# Designing a minibinder against a DUF1214 domain-containing protein

## The starting design

We start with a 74-residue minibinder set against a DUF1214 domain-containing protein from Altericroceibacterium endophyticum. The target sequence may represent just one domain of that protein.

Target sequence: MAQFLRPIATTLSSRIATGDHTSIDEAVPDDGDYIRTQNIYPGGAAAVFECRLSPALQPRSPNATLRLRSYDPQPYGSYMTLSLKQGAQQLWTAEYDPPGIGIRTAEVSPDISGVTDWSDLSLRCEFYLPDWQTPGGARNVYLYWLELEIPDRVPASLLMLL

Starting binder: QDSLIPLPKKFKLIHKKPTGKFKEAYVLKVKGVSFEEAKKFFKENGFELQAKTDDSLNFLNEKKGQFFQVIFEN

The predicted pose of the binder on its target:
């Protein structure tokens, strides 16, 4: 049975107006509960949200799916930089450009090959608006849901082969 | 459309985004192209898939600093 890692603590909240990890940790997305950034400005400082994930067991294969549900009220505007961390170490990063108006669920494939402690994982979301050439100008960006899915655990019998 | 990789006719450039984070960022619209066809094209051109939604893919070539959002029209 797959494992689902969920936000269990907020470890960084910079330029965030509303919400914390409890706003985005449901098993099923709830678009009525969210994190909302402060206004982010073209070329300005990013908004940053980082949360610790619930602990997991060593998965039997390296496939991972990070799901996020978000809303940028203006098309082609902002980027979201996603990072998987273990402690202070960044293990993986990717760039997401929300594809127009509307609440969207995105999937990303984190590289989990570097994980050595499945109780020490965090996700970092950075909301960045490029310079003044970005259509629509300053805005708030919304994050409704985060979930990391990994494969079922390694059987206990395989762990005994060390 | 400076430094743009050669695009097949089905890949229509609709917007060049500001370059603050990347050297170049583009939005494409495609018709009659599957997710797998787009993934193959961008992989062959040195891009890595970054994110997927129900109607879009994001690709990055980190060495070139080029980012593409591809929106699929059905």
């Amino acid at each position: 049975m797959a494992q689902f890692l969920r936000p269990i603590a907020t470890t960084l909240s910079s330029r965030i107006a509303t919400g914390d990890h409890t706003s985005i940790d449901e098993a099923v997305p709830d678009d009525g509960d969210y994190i909302r950034t402060q206004n982010i400005y073209p070329g300005g400082a990013a908004a940053v949200f980082e949360c610790r994930l619930s602990p997991a067991l060593q998965p039997r294969s390296p496939n991972a799916t990070l799901r996020l549900r978000s809303y940028d009220p203006q098309p082609y505007g902002s980027y979201m930089t996603l990072s998987l961390k273990q402690g202070a170490q960044q293990l993986w990063t990717a760039e997401y450009d929300p594809p127009g108006i509307g609440i969207r669920t995105a999937e990303v494939s984190p590289d989990i090959s570097g994980v050595t402690d499945w109780s020490d994982l965090s996700l970092r979301c950075e909301f960045y608006l490029p310079d003044w050439q970005t259509p629509g100008g300053a805005r708030n960006v919304y994050l409704y849901w985060l979930e990391l899915e990994i494969p079922d655990r390694v059987p206990a019998s395989l762990l005994m082969l060390l | 459309q400076d430094s743009l990789i050669p695009l097949p006719k089905k890949f229509k450039l609709i917007h060049k985004k500001p370059t603050g984070k990347f050297k170049e960022a583009y939005v494409l619209k495609v018709k009659g192209v599957s997710f797998e066809e787009a993934k193959k094209f961008f992989k062959e051109n040195g891009f890595e898939l970054q994110a997927k939604t129900d109607d879009s893919l994001n690709f990055l070539n980190e060495k070139k600093g080029q980012f593409f959002q591809v929106i699929f029209e059905n």

Nothing here has been measured: all structures and all effects on binding are computed predictions.

The binder lays its strands and loops across strands and loops of the target. Binder Lys17, Asn58 and Gln69 hydrogen-bond with the target's loops at Tyr76 and Asp97, while binder Lys21 pairs with target Glu95. Further along, binder Lys52 bonds backbone to backbone with target Glu107, and binder Asp54 and Asp55 form salt bridges with target Arg104.

Each trial mutates the binder's parent sequence, meaning the best design so far. Mutations carry forward only when a variant replaces that parent.

## Trial 1: glutamine 50 to isoleucine, phenylalanine 67 to methionine

This variant is predicted to bind more loosely than the parent sequence. In the binder's third strand, Gln50 rests against target Ala94 and hydrogen-bonds to the Glu95 backbone, whereas isoleucine only grazes the surface. In the fifth strand, Phe67 covers target Tyr79, Glu95 and Asp97, but methionine keeps only Asp97. Losing either the polar amide or the broad ring could explain the decline.

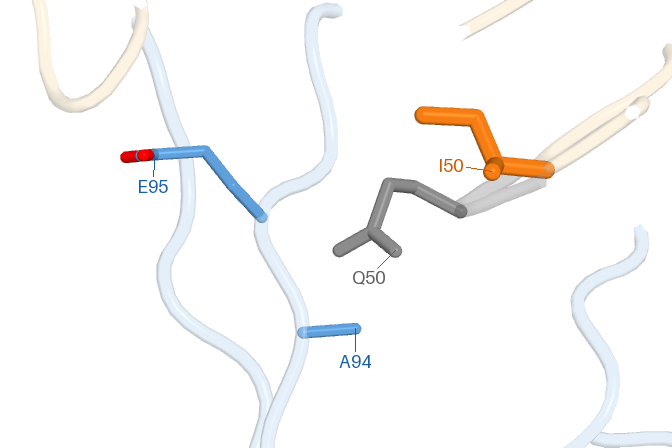
Glutamine 50 to isoleucine near target Ala94 and Glu95, with the old side chain gray, the new one orange and target residues blue. In every panel, a dashed line is a polar contact in that particular model; the text follows the consensus of the predictions, so the two can differ.

## Trial 2: glycine 20 to alanine, glutamine 50 to leucine, asparagine 58 to leucine

Think of these mutations as a large predicted downgrade to binding. The variant has no reliable pose, so we can reason only from the parent. Binder Gly20 is a loop residue skimming target Tyr128, while Gln50 and fourth-strand Asn58 bond to the target backbone at Glu95 and Asp97. Leucine side chains cannot make those bonds, a plausible cost.

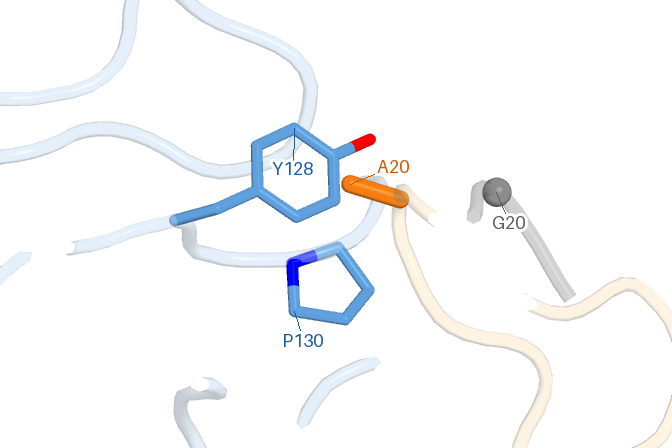
Glycine 20 to alanine near target Tyr128 and Pro130, with the variant laid onto the parent's pose.

## Trial 3: isoleucine 14 to leucine, lysine 52 to tyrosine

Judged against the parent sequence, this variant's predicted hold is looser. Neither residue at binder position 14, in the first strand, contacts the target steadily. In the third strand, Tyr52 preserves the backbone pairing with target Glu107 and adds packing and another hydrogen bond there. These gains do not explain the result, though removing a positive charge near a glutamate might matter.

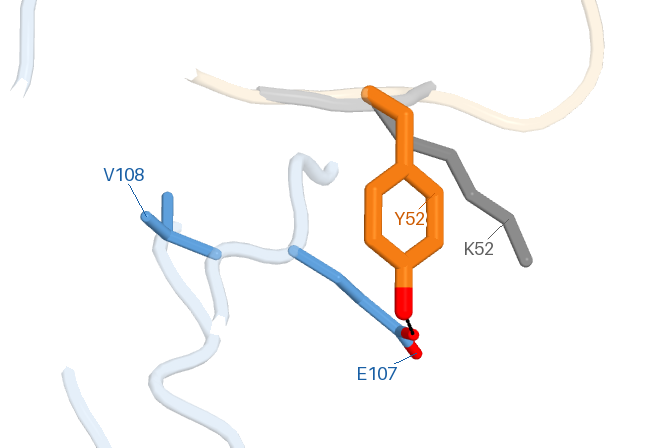
Lysine 52 to tyrosine beside target Glu107 and Val108.

## Trial 4: histidine 15 to leucine, lysine 21 to tyrosine

The predicted outcome for target engagement is a large loss. In the binder's first strand, Leu15 meets target Tyr76 more fully than histidine does. However, the loop residue Lys21 normally bonds to target Thr81, pairs with Glu95 and lies against Tyr128, and tyrosine keeps none of this. The site seems suited to a long, flexible side chain with a positive tip.

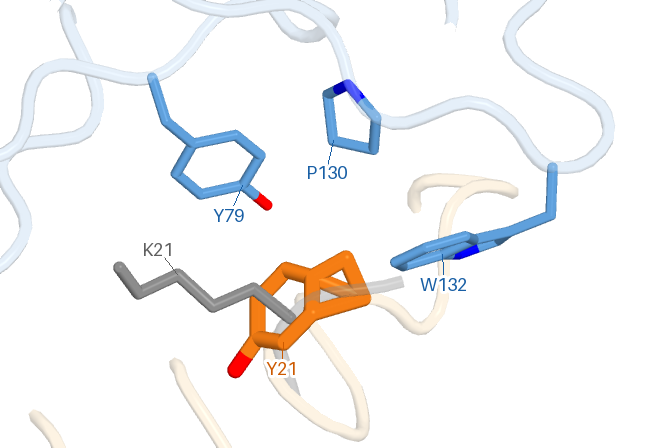
Lysine 21 to tyrosine with target Tyr79, Pro130 and Trp132, the old binder laid onto the new pose.

## Trial 5: histidine 15 to aspartate, glycine 20 to aspartate, glutamine 69 to leucine

The model predicts tighter binding than for the parent sequence. Binder Asp15 settles against target Tyr76, and Asp20 reaches target Pro130 and hydrogen-bonds to the Asp131 backbone. In the fifth strand, Leu69 gives up glutamine's hydrogen bonds to target Asp97 and Pro98 but lies against Tyr76 as well as Asp97 and Pro99. Tyrosine and proline rings are reasonable partners for a nonpolar side chain.

Binder Asp54 meanwhile loses its salt bridge to target Arg104. We cannot credit any single mutation, and all three enter the new parent sequence.

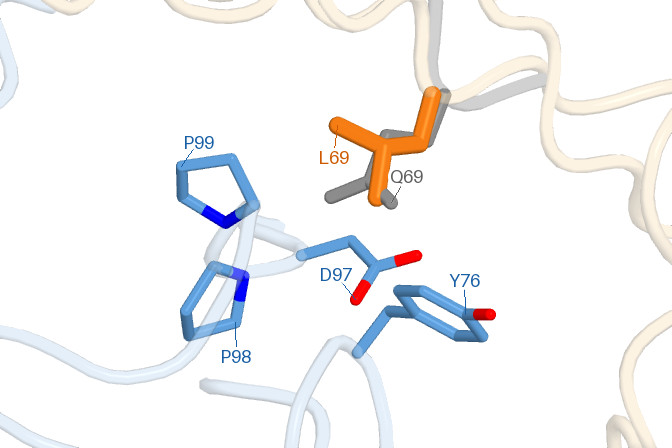
Glutamine 69 to leucine among target Tyr76, Asp97, Pro98 and Pro99.

## Trial 6: proline 18 to glutamine, lysine 21 to arginine, glutamine 50 to leucine

This combination amounts to a major downgrade in predicted binding. Binder Arg21 keeps lysine's main partners and adds a salt bridge to target Glu126, while position 50 makes only glancing contact before and after. Gln18 largely loses proline's contact with target Trp132, and binder Asp20 lets go of target Pro130 and Asp131. Proline's rigidity may help position this binder loop, although the longer arginine could also disturb it.

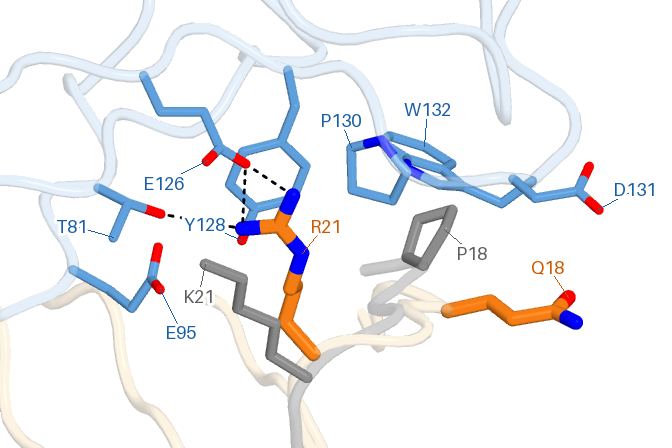
Lysine 21 to arginine and proline 18 to glutamine, with target residues including Thr81, Glu95, Glu126 and Trp132.

## Trial 7: proline 18 to tyrosine, threonine 19 to leucine, leucine 69 to lysine

The modelled grip is looser than the parent's. In the binder loop, Tyr18 trades packing for a backbone hydrogen bond to target Trp132, and Leu19 fills out against target Tyr79, Pro130 and Trp132, but Asp20 loses its contacts. Binder Lys69 leaves target Tyr76 and pairs with Asp97, while binder Lys17 loses its own salt bridge to that aspartate. The two lysines may compete for one charge.

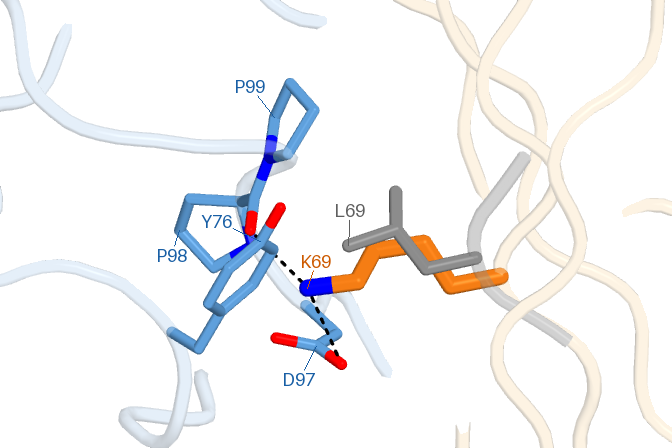
Leucine 69 to lysine among target Tyr76, Asp97, Pro98 and Pro99.

## Trial 8: glutamate 62 to proline, leucine 69 to glutamine, valine 70 to isoleucine

Predicted engagement is essentially unchanged, and the parent sequence stays. Binder positions 62, in a loop, and 70, in the fifth strand, remain out of steady contact. Gln69 loses target Tyr76 but recovers a hydrogen bond to the Asp97 backbone, and the binder's Asp54 pairs with target Arg104 again. Polar contacts apparently can make up for leucine's packing.

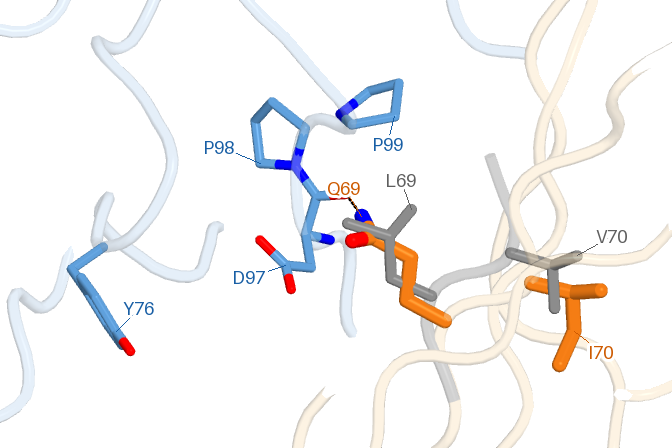
Leucine 69 to glutamine and valine 70 to isoleucine, with target Tyr76, Asp97, Pro98 and Pro99.

## Trial 9: lysine 21 to phenylalanine, asparagine 58 to arginine

Binding is expected to be far looser than the parent's, and no dependable pose emerges. Phenylalanine cannot reproduce binder Lys21's bonds to target Thr81 and Glu95. Arginine may be too long for the place where binder Asn58 meets the target's Asp97 backbone. Either mutation could be responsible.

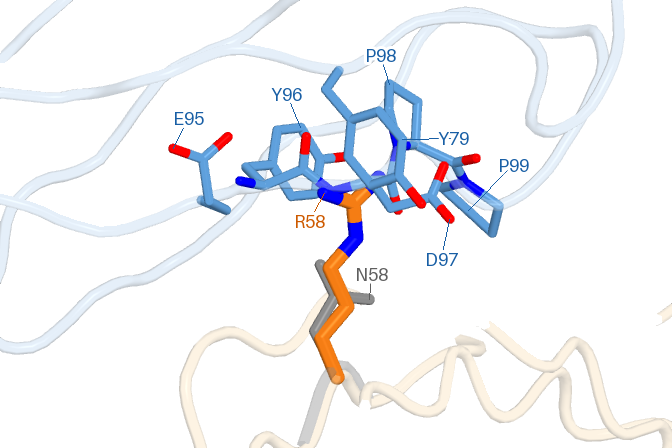
Asparagine 58 to arginine near target Tyr79 and Glu95 through Pro99, with the variant laid onto the parent's pose.

## Trial 10: isoleucine 5 to proline, aspartate 20 to glycine

Think of this pair as neutral for predicted binding; neither mutation is kept. Binder position 5 lies in a loop without steady target contact either way. Gly20 loses aspartate's contacts with target Pro130 and Asp131, but binder Pro18 now leans on Pro130. This suggests that Asp20 is dispensable.

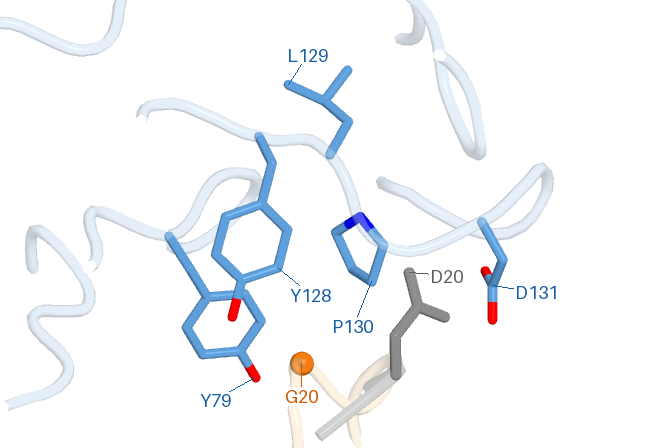
Aspartate 20 to glycine near target Tyr79, Tyr128, Pro130 and Asp131.

## Trial 11: alanine 51 to tyrosine, aspartate 54 to glutamate

Compared with the parent sequence, the computed hold is much looser, and the binder cannot be placed with confidence. In the parent, third-strand Ala51 sits against target Tyr96, while the loop residue Asp54 just brushes target Thr105. A bulky ring in alanine's place may crowd the interface, though this trial does not separate the mutations.

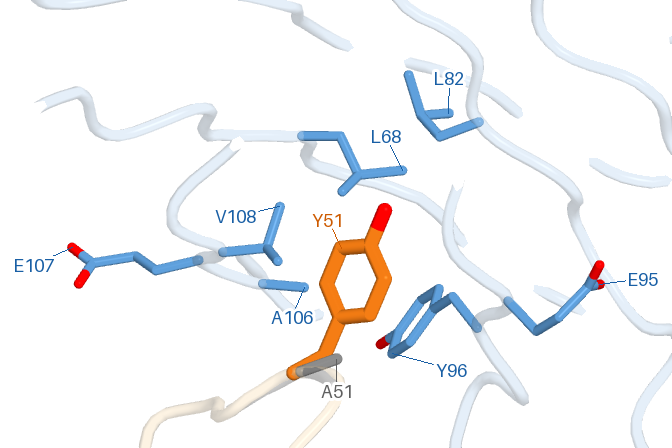
Alanine 51 to tyrosine amid target residues including Tyr96, Ala106 and Val108.

## Trial 12: valine 27 to alanine, asparagine 58 to aspartate, leucine 69 to alanine

The predicted result is a severe loss of engagement, with no trustworthy pose. Binder Val27, in the second strand, and Leu69 both contact target Tyr76, so two alanines probably leave it poorly covered. Asp58 would also put a negative charge beside target Asp97 and remove asparagine's hydrogen-bond donor.

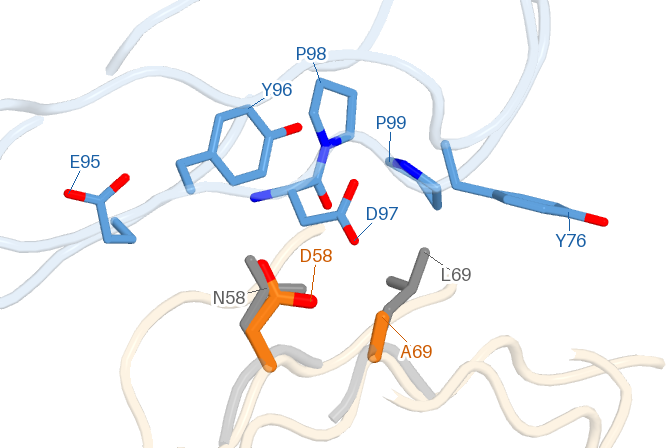
Leucine 69 to alanine and asparagine 58 to aspartate near target Tyr76, Asp97 and Pro99, with the variant laid onto the parent's pose.

## Trial 13: aspartate 15 to histidine, threonine 19 to lysine, leucine 69 to glutamine

The model expects much weaker binding than for the parent sequence. Binder His15 and Gln69 both draw back from target Tyr76, though glutamine bonds to the Asp97 backbone. Lys19, like threonine, hardly reaches the target, and binder Asp20 loses its bond to target Asp131. Since Gln69 is tolerated in trial 8, the cause probably involves the other mutations or the combination.

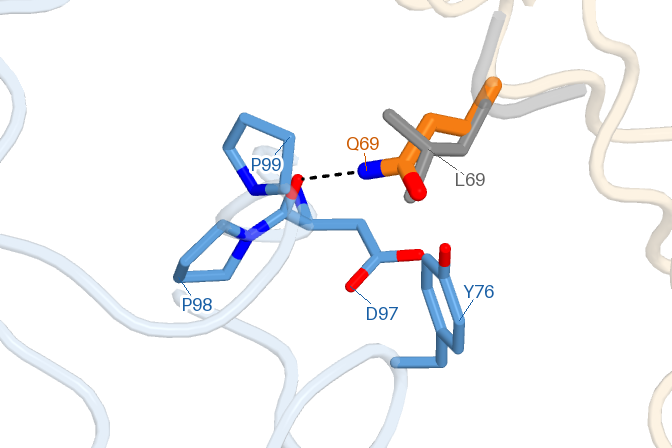
Leucine 69 to glutamine beside target Tyr76, Asp97, Pro98 and Pro99.

## Trial 14: isoleucine 14 to lysine, phenylalanine 22 to asparagine, aspartate 54 to serine

Count these mutations as a steep downgrade in predicted binding. Binder Lys14 loses a faint contact with target Tyr76, and Ser54 stays as marginal as aspartate. In the loop, Asn22 loses phenylalanine's packing against target Glu95. The binder shifts, and its Lys21 no longer bonds to target Thr81, so the ring may help brace this loop.

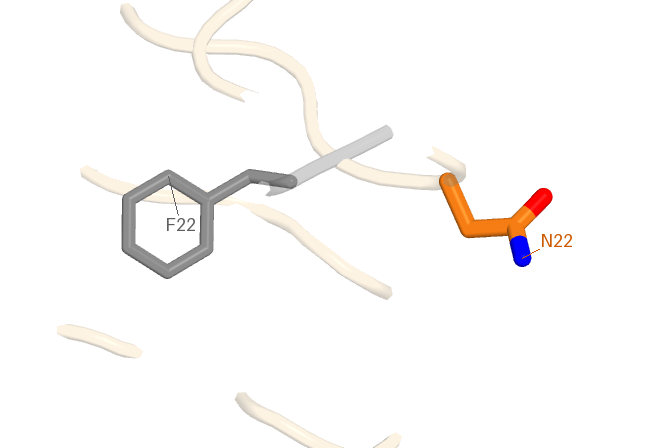
Phenylalanine 22 to asparagine, with the old binder laid onto the new pose and no target residue close enough to draw.

## Trial 15: lysine 17 to arginine, alanine 51 to leucine, leucine 69 to phenylalanine

Against the parent sequence, the predicted hold is far looser, and the pose is uncertain. In the parent's first strand, Lys17 bonds to the target backbone at Tyr76 and Ser78, lies along Tyr79 and pairs with Asp97. Arginine keeps the charge but has a broader tip. Leu51 and Phe69 also add bulk at contact positions, so crowding is plausible at all three sites.

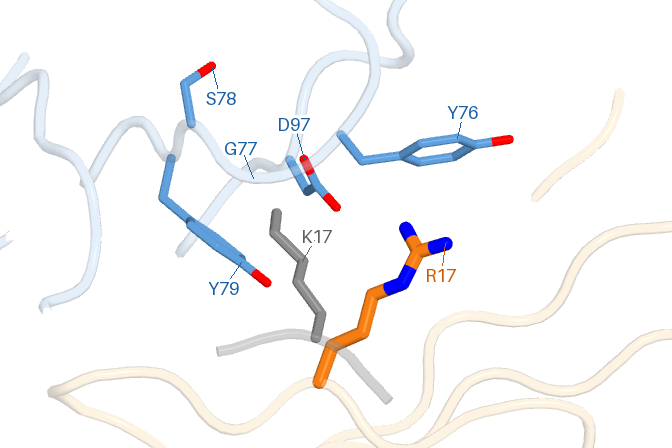
Lysine 17 to arginine beside target Tyr76, Gly77, Ser78, Tyr79 and Asp97.

## Trial 16: lysine 17 to arginine, lysine 52 to histidine, leucine 69 to arginine

Computed engagement falls sharply, again without a credible pose. Binder His52 could in principle keep the backbone pairing with target Glu107. Arg17 and Arg69, however, would bring two large positive groups into the space around target Tyr76 and Asp97. Sharing Arg17 with the previous trial makes that mutation suspect without isolating it.

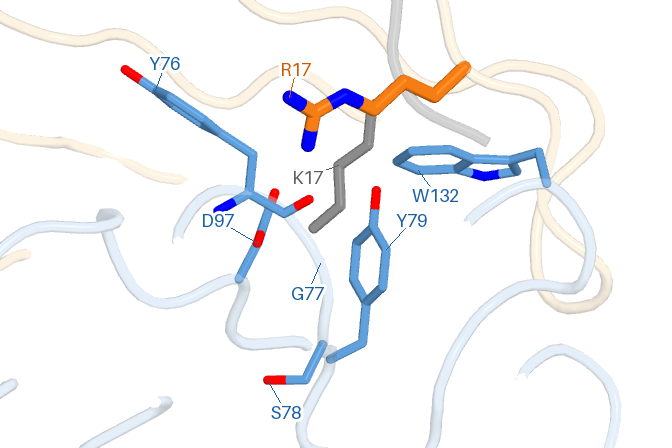
Lysine 17 to arginine with target Tyr76 through Tyr79, Asp97 and Trp132.

## Trial 17: isoleucine 14 to valine, aspartate 54 to glutamate

This variant is predicted to bind more tightly than the parent sequence, and both mutations are kept. Binder Val14, like isoleucine, only skims target Tyr76. Glu54 forms a salt bridge with the target's Arg69, lies against Arg104 and Thr105, and hydrogen-bonds to the Thr105 backbone. Glutamate's extra methylene appears to supply reach that aspartate lacks, though the mutation is not tested alone. Its presence here also points toward Tyr51 as the difficulty in trial 11.

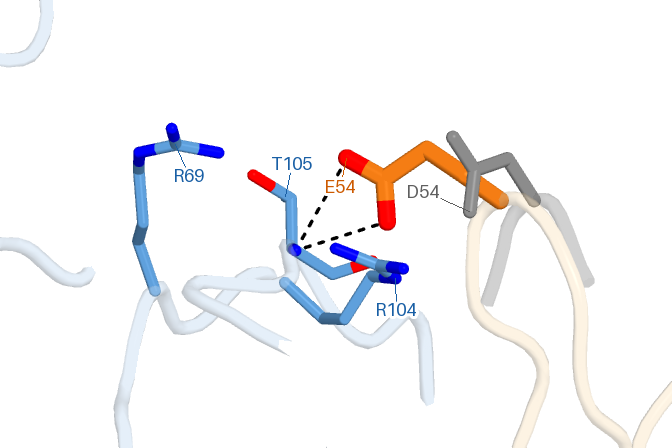
Aspartate 54 to glutamate beside target Arg69, Arg104 and Thr105.

## The final design

The trial 17 variant is the best overall, with a confidently modelled interface and better predicted binding than the start. It carries Asp15, Asp20 and Leu69 from trial 5, plus Val14 and Glu54.

Final binder: QDSLIPLPKKFKLVDKKPTDKFKEAYVLKVKGVSFEEAKKFFKENGFELQAKTEDSLNFLNEKKGQFFLVIFEN

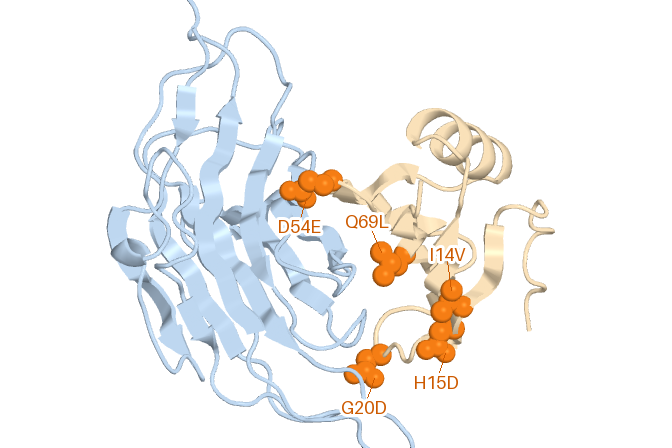
The final complex, with the target pale blue, the binder pale orange and side chains that differ from the start as orange spheres.

## What this target wants from a binder

The predictions favor lysines at binder positions 17 and 21, facing target Asp97 and Glu95, and acidic residues at 54 and 55, facing target Arg69 and Arg104. Glutamate has the useful reach at 54. They also favor a small Ala51 against target Tyr96, binder Asn58 bonded to the target's Asp97 backbone, and backbone pairing between binder Lys52 and target Glu107.

Around these, the favored binder keeps Phe22 and Phe67 over target Glu95, a rigid Pro18 in the loop, and Asp15, Val27 and Leu69 against target Tyr76. Glutamine can also serve at binder position 69, and glycine at 20.

The predictions argue against aromatic residues at binder position 21, bulk at 51, arginine at 17, replacing Asn58, and positive charge at 69. Each warning rests on variants with several mutations, so treat it as an inference.